Scientist: The target is the bacterial UPF0311 protein L103DPR2_01074, with this sequence: MSDAPRCDFVYEAIADIEEVQSLGQSPVGQRYIVNIRGGEFKGPLLQGKILPGGADRQLLRPDGIKELDALYEMQTDDGVIITVHNQVTIDMPSPEQRYARSVVKFRAPSGNYEWLNRRVFVGTLESLKPARMAVKIRVYQLN

The starting design is an 80-residue minibinder: MSRRRRRERDERLIDRLGTVIQNYLEAQGFFVFLIRRLLAEGEDNEGILESLDEYLRKYYPEVAPRVREELREVLEEDEE

Folding the sequences together gives this model.
């Protein structure tokens, strides 16, 4: 009997970002902010655009772990606006060893996308730099 | 220089070097770890630059010359 939950693909997003801005040193590490300019997402059950105005607030811990805390909105092709909160843990002990996994939470209005409010989602994150000032995010539903 | 002042200077240097690196690639954690080790070993700024450049040329050759130049500028400002 398998005890492991399945991960079912939900969508892939490309988020266009601005250059990082330092927020300085803090007692918990070095802080940064990255503004999100826009982008797109595509999946079998929903697709559309990433709206400008969101941001990714980042913490580089003294132990080298990077924590990302992104909050932004997406708009589906049929016009529904969904808030996304993506909390990523990045551990990169060498250029060849990269762990980047996240918990993704949604706030969707009543209607066709409200099921996003009732499930647990996880994600992956990949940098598209230097070719594009962007990140690629894939989101999966834990089942 | 006192231990507190050296720590504060090192953290500012790490922040500036890490910011440069993050704008070109997303290996900031690795490079910051390397910078912290080199500072703890007593490396001077030229040694730090050469060590960072070695990894940049090996793993990120397409951006290495540009990143090296920006890192050099940060390190030269630090020596003032």
């Amino acid at each position: 009997m398998s005890d492991a939950p399945r991960c079912d693909f939900v969508y892939e997003a490309i988020a266009d970002i601005e250059e990082v801005q330092s927020l300085g040193q803090s007692p918990v590490g070095q802080r940064y902010i990255v503004n999100i300019r826009g982008g797109e997402f595509k999946g079998p059950l929903l697709q559309g655009k990433i709206l400008p105005g969101g941001a990714d607030r980042q913490l580089l811990r003294p132990d080298g772990i990077k924590e990302l805390d992104a909050l932004y909105e997406m708009q589906t092709d049929d016009g529904v606006i969904i808030t996304v909160h993506n909390q990523v843990t990045i551990d990169m002990p060498s250029p060849e060893q990269r762990y980047a996994r996240s918990v993704v939470k949604f706030r969707a209005p009543s209607g066709n996308y409200e099921w996003l409010n009732r499930r647990v989602f996880v994600g992956t994150l990949e940098s598209l730099k230097p070719a594009r000032m962007a990140v690629k995010i894939r989101v999966y539903q834990l089942n | 220089m006192s231990r507190r002042r050296r720590r504060e200077r090192d953290e500012r240097l790490i922040d500036r070097l890490g910011t440069v690196i993050q704008n070109y690639l997303e290996a900031q954690g690795f490079f910051v770890f390397l910078i912290r080790r080199l500072l703890a070993e007593g490396e001077d700024n030229e040694g730090i630059l050469e060590s960072l450049d070695e990894y940049l040329r090996k793993y990120y050759p397409e951006v290495a010359p540009r990143v090296r130049e920006e890192l050099r500028e940060v390190l030269e400002e630090d020596e003032e």

Where does it sit?

Colleague: Across strands and loops of the target. The binder's first helix meets target Val20, Ser22 and Tyr32, the following loop reaches target Arg98, and the second helix rests on target Leu60. Binder aromatics lie against the target loop around Pro95. All structures and binding effects here come from a computer model's assessment of the interface, not from measurement.

Scientist: With that design as the incumbent, what does Q22P/G29R do?

Colleague: Binder Gln22, in helix 1, touches target Val20 and hydrogen-bonds to Gln58 and Lys66. Binder Gly29, in helix 2, grazes target Leu60 and Gly64. The design ranks worse. Arg29 gains a salt bridge to target Asp91, but Pro22 loses the side-chain hydrogen bonds, and binder Gln28 leaves target Tyr32 and Leu60. Proline may distort the helix, though either edit could be responsible.

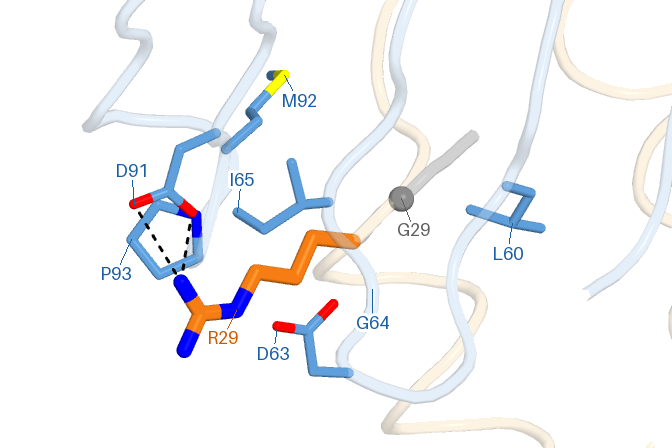
G29R near target Leu60, Gly64 and Asp91, with the old side chain gray, the new one orange and target residues blue. In every panel, a dashed line is a polar contact in that particular model; the text follows the consensus of the predictions, so the two can differ.

Scientist: What about R12Y/Q28K?

Colleague: Binder Arg12, in helix 1, has no lasting target contact. Gln28, in helix 2, hydrogen-bonds to target Tyr32 and Lys66 and rests against Leu60. The pair is predicted to impair binding. Tyr12 stays unengaged, while Lys28 keeps only target Tyr32. Lysine cannot accept a hydrogen bond from target Lys66, and their like charges probably repel.

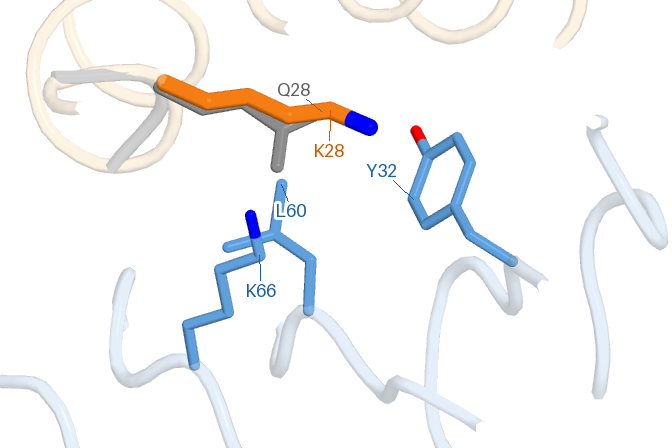
Q28K beside target Tyr32, Leu60 and Lys66.

Scientist: And Q22G/Y24V?

Colleague: Binder Gln22 has those bonds to target Gln58 and Lys66, while Tyr24, also in helix 1, only brushes target Lys129 and Pro130. This is expected to be a stronger binder and becomes the incumbent. Gly22 retains just a backbone hydrogen bond to target Lys129, and Val24 stays peripheral. Binder Glu26 gains contact with target Met92, while binder Asp15 loses its bond to target Tyr32. Less bulk may help the helix settle, but the contacts don't clearly explain the gain.

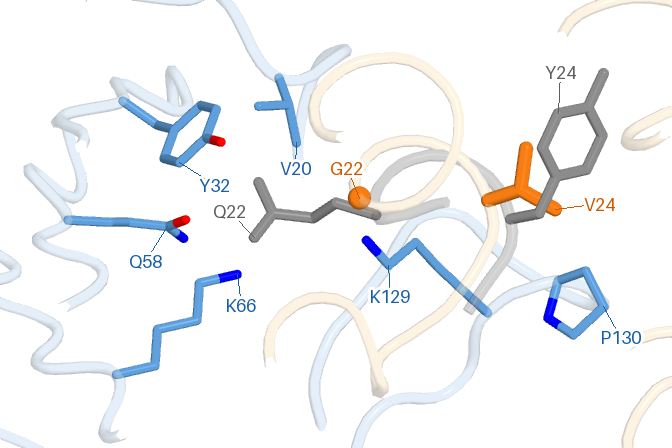
Q22G/Y24V with target Val20, Gln58, Lys66, Lys129 and Pro130.

Scientist: How does D15Y/E26W fare?

Colleague: Binder Asp15, in helix 1, hydrogen-bonds to target Ser22. Glu26, in the following loop, forms a salt bridge with target Arg98 and touches Met92 and Ser127. The design ranks far worse, and it cannot be placed reliably on the target. Large aromatics probably fit poorly where acids made polar contacts, though their separate effects are unknown.

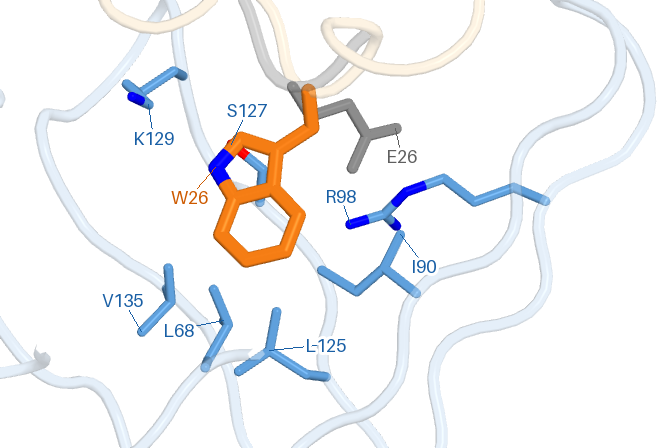
E26W with target Arg98, Leu125, Ser127 and Lys129.

Scientist: What happens with N23Q/E26T?

Colleague: Binder Asn23, in helix 1, lies against target Glu19 and hydrogen-bonds to the backbone of Val20; Glu26 pairs with target Arg98. These edits are expected to reduce affinity sharply. Gln23 keeps the backbone bond but leaves target Glu19, and Thr26 touches only target Ser127. Binder Tyr60 also loses target Pro95. A likely contributor is that threonine is too short and uncharged to engage the arginine.

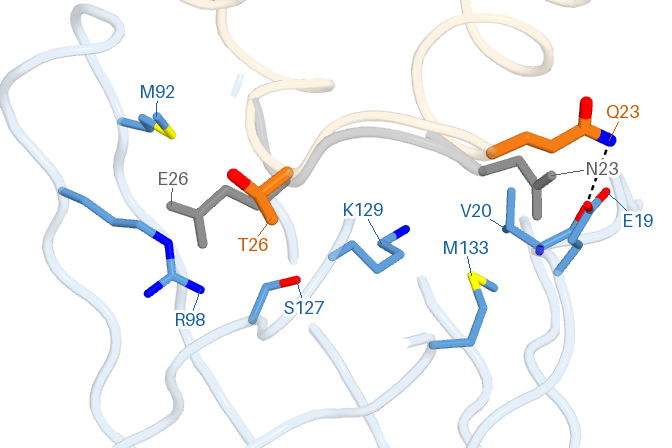
N23Q/E26T near target Glu19, Val20, Arg98 and Ser127.

Scientist: And E26W/A27K/Q28M?

Colleague: In this stretch of the binder, Glu26 holds target Arg98, Ala27 touches target Met92, and Gln28 bonds to target Tyr32 and Lys66. The result is expected to be a much weaker binder. No dependable arrangement emerges, plausibly because the salt bridge and neighboring hydrogen bonds are removed together.

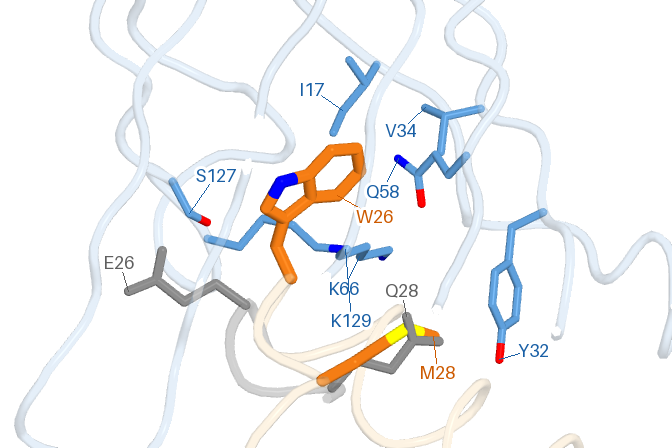
E26W and Q28M with target Tyr32, Gln58, Lys66 and Ser127.

Scientist: What does E11Y/F30K do?

Colleague: Binder Glu11, in helix 1, touches target Gln25, and Phe30, in helix 2, lies against target Ser94 and Pro95. The design ranks worse. Tyr11 keeps the same partner, while Lys30 shifts to target Pro93. Losing an aromatic ring beside this proline-rich loop may outweigh new hydrogen bonds from binder Arg36 and Tyr55.

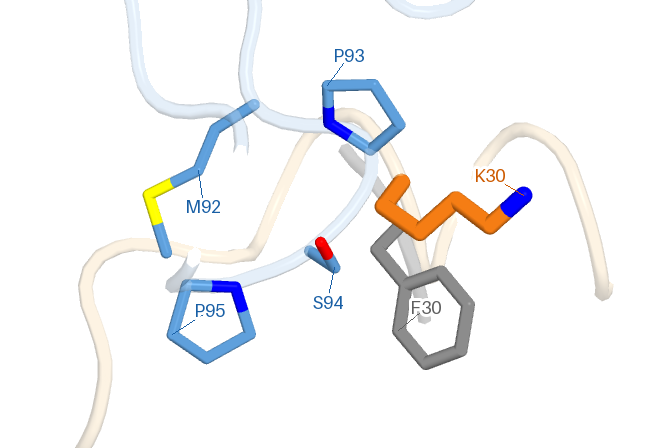
F30K beside target Met92, Pro93, Ser94 and Pro95.

Scientist: How about E26Q/Y59R?

Colleague: Binder Glu26 supplies the salt bridge, and Tyr59, in helix 3, rests on target Pro95 and Glu96. The edits are predicted to impair binding. Gln26 hydrogen-bonds to target Arg98 and the Ser127 backbone, but the charge pairing is gone. Arg59 bonds to the backbone of target Pro95, which binder Tyr60 no longer touches. Hydrogen bonds apparently don't compensate for the lost charge, the lost aromatic packing, or both.

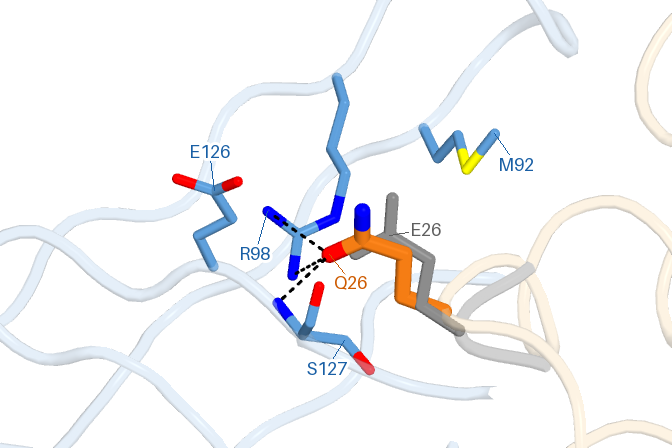
E26Q with target Met92, Arg98, Glu126 and Ser127.

Scientist: And E26D/R37K?

Colleague: Binder Glu26 contacts target Met92, Arg98 and Ser127, whereas Arg37, in helix 2, has no regular target partner. This pair is expected to enhance affinity and is carried forward. Asp26 preserves the salt bridge and the contact with target Ser127; Lys37 remains off the interface. The shorter acid may hold its charge in place with less flexibility, although that edit isn't isolated.

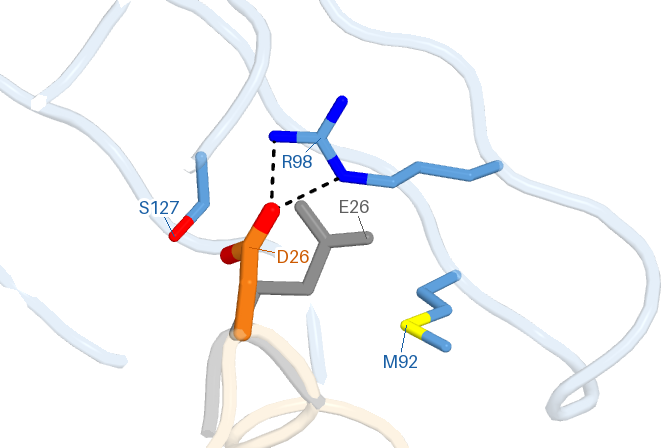
E26D beside target Met92, Arg98 and Ser127.

Scientist: What comes of S2R/V24Y?

Colleague: Binder Ser2, near the chain's start, makes no consistent contact, and Val24 skims target Lys129 and Pro130. The design ranks about the same, so the incumbent stays. Arg2 finds no partner and Tyr24 only grazes target Lys129, suggesting that neither contributes much here.

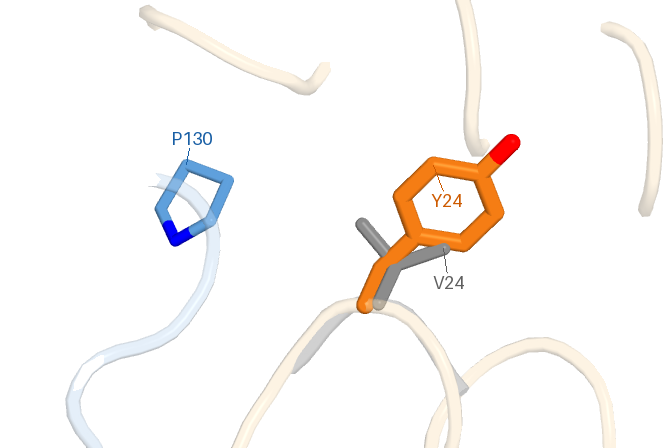
V24Y near target Pro130.

Scientist: What about D15E/Q28M?

Colleague: Binder Asp15 bonds to target Ser22, while Gln28 sits against target Tyr32 and Leu60 and bonds to Lys66. The combination is predicted to impair binding severely. Its placement is too uncertain for contacts to be read. Methionine lacks glutamine's hydrogen-bonding amide, which may matter, but the longer acid could also contribute.

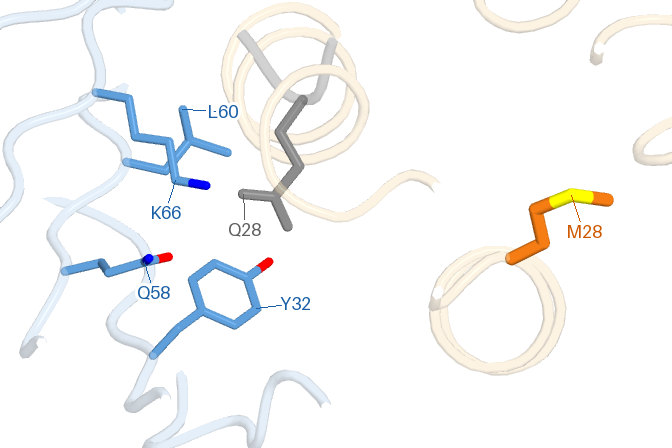
Q28M laid onto the earlier design's pose, with target Tyr32, Gln58, Leu60 and Lys66.

Scientist: How does E11Y/Y60W compare?

Colleague: Binder Glu11 touches target Gln25, and Tyr60, in the loop after helix 3, touches target Pro95. Predicted affinity is essentially unchanged, and neither edit is kept. Both new rings retain those partners, Trp60 adds target Met92, and binder Tyr55 reaches target Pro95. There seems to be room for larger rings without a net benefit.

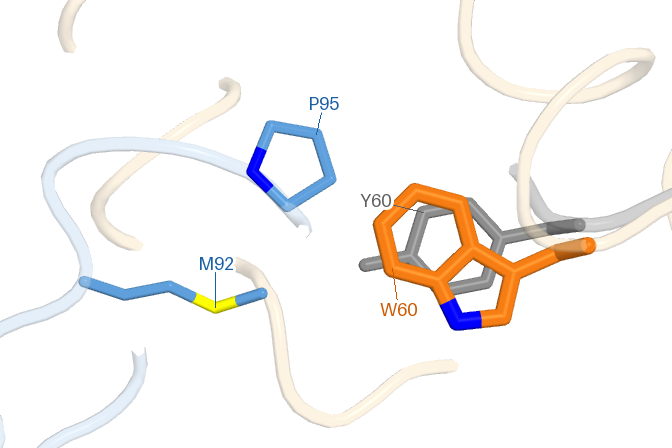
Y60W beside target Met92 and Pro95.

Scientist: And D15E/F30Y?

Colleague: Binder Asp15 has its bond to target Ser22, and Phe30 meets target Ser94 and Pro95. This is expected to be a weaker binder. Glu15 keeps the bond, but Tyr30 only skirts the target loop, and binder Tyr60 loses target Pro95. Either the added hydroxyl or the longer acid might nudge the binder out of position.

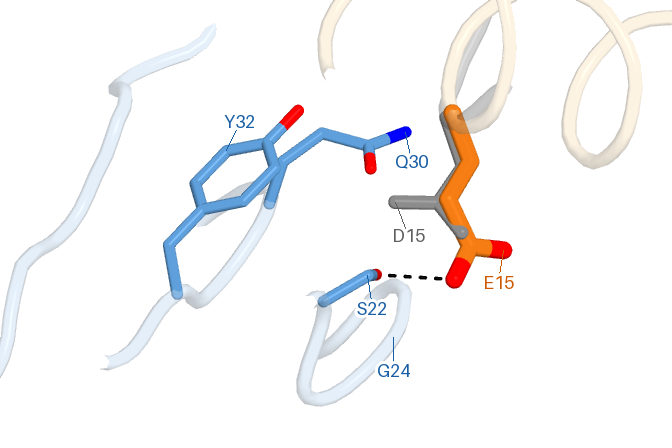
D15E with target Ser22, Gly24, Gln30 and Tyr32.

Scientist: What does R5E/V24Y/F31L do?

Colleague: Binder Arg5, in helix 1, and Phe31, in helix 2, lack stable target contacts; Val24 lightly touches target Lys129 and Pro130. The design ranks better and becomes the incumbent. The new residues engage the target no more than the old, but binder Asp15 and Thr19 gain hydrogen bonds to target Tyr32. Meanwhile binder Phe30 leaves target Ser94 and Pro95, and binder Tyr59 leaves target Glu96. An indirect shift of the helices seems plausible, with no single edit identifiable as the cause.

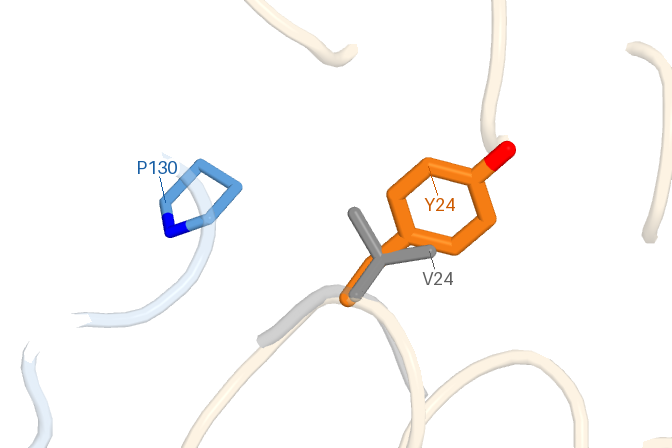
V24Y with target Pro130.

Scientist: How about E11L/Y24G?

Colleague: Binder Glu11 lies against target Gln25, and Tyr24 brushes target Lys129 and Pro130. The edits are expected to reduce affinity. Leu11 keeps its partner and Gly24 still grazes target Pro130, so the contacts explain little. Glycine may loosen the helix at this position, or leucine may suit its polar surroundings poorly.

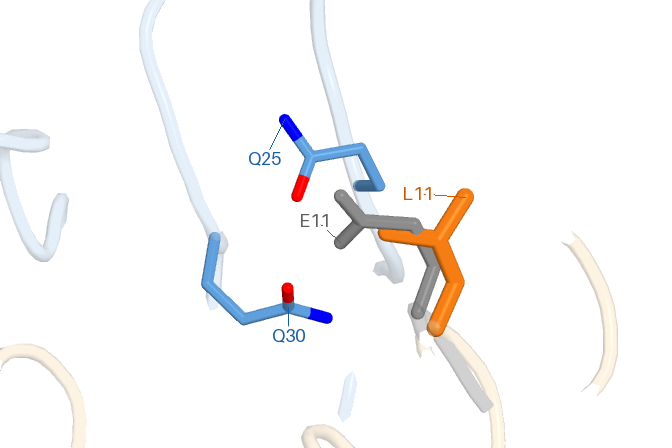
E11L near target Gln25 and Gln30.

Scientist: And T19K/A27M?

Colleague: Binder Thr19, in helix 1, hydrogen-bonds to target Tyr32, and Ala27, in the loop, touches target Met92. The design ranks level with the incumbent, which stays. Lys19 keeps the backbone hydrogen bond, loses the other and touches target Val20. Met27 adds target Ser94, but binder Tyr55 and Tyr60 lose contacts with that target loop. The gains and losses may cancel.

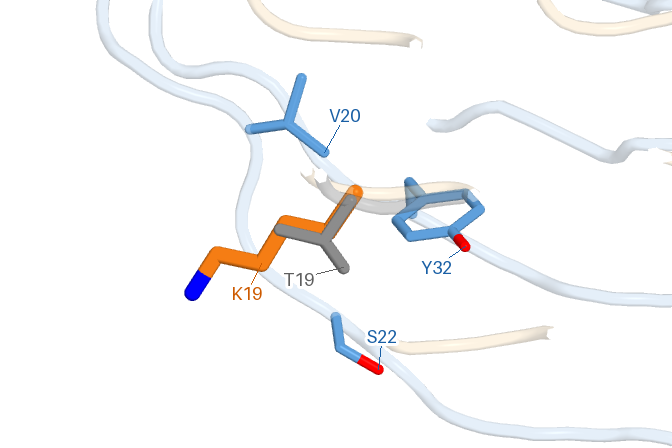
T19K beside target Val20, Ser22 and Tyr32.

Scientist: Which design is best overall?

Colleague: The one carrying R5E/Q22G/E26D/F31L/R37K, with Tyr24 restored. It ranks far better than the start, and its interface is predicted with confidence. Its sequence is: MSRRERRERDERLIDRLGTVIGNYLDAQGFLVFLIRKLLAEGEDNEGILESLDEYLRKYYPEVAPRVREELREVLEEDEE

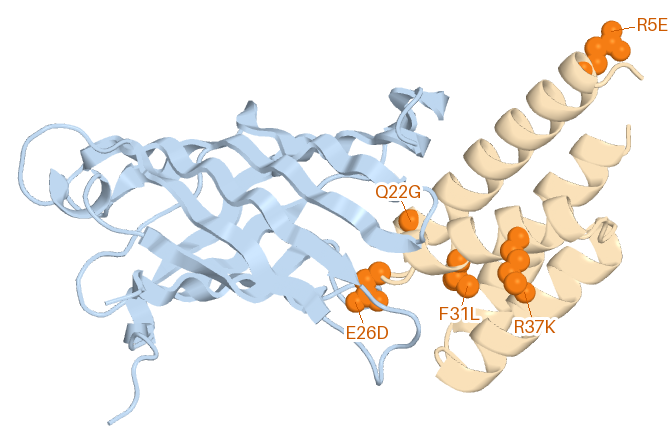
The whole final complex, with the target pale blue, the binder pale orange and side chains that differ from the start as orange spheres.

Scientist: So what does this target want from a binder?

Colleague: The predictions favor an acid at binder position 26, aspartate in the best design, facing target Arg98. They also favor Gln28, whose amide bonds to target Lys66 beside Tyr32 and Leu60. Along binder helix 1, they favor compact residues: Asp15 for target Ser22, Thr19 for target Tyr32, Gly22 for a backbone bond to target Lys129, and Asn23 for the backbone of target Val20. Binder Phe30, Tyr59 and Tyr60 supply rings against the target loop from Pro93 to Pro95.

They disfavor designs that remove the acid at binder position 26, replace Gln28, Asp15 or Phe30, or put proline at 22. Because edits came in groups, these preferences are inferences. Extra contact alone brings no reliable predicted gain, so added bulk is best avoided wherever it displaces the salt bridge, the Gln28 hydrogen bond or the aromatic packing.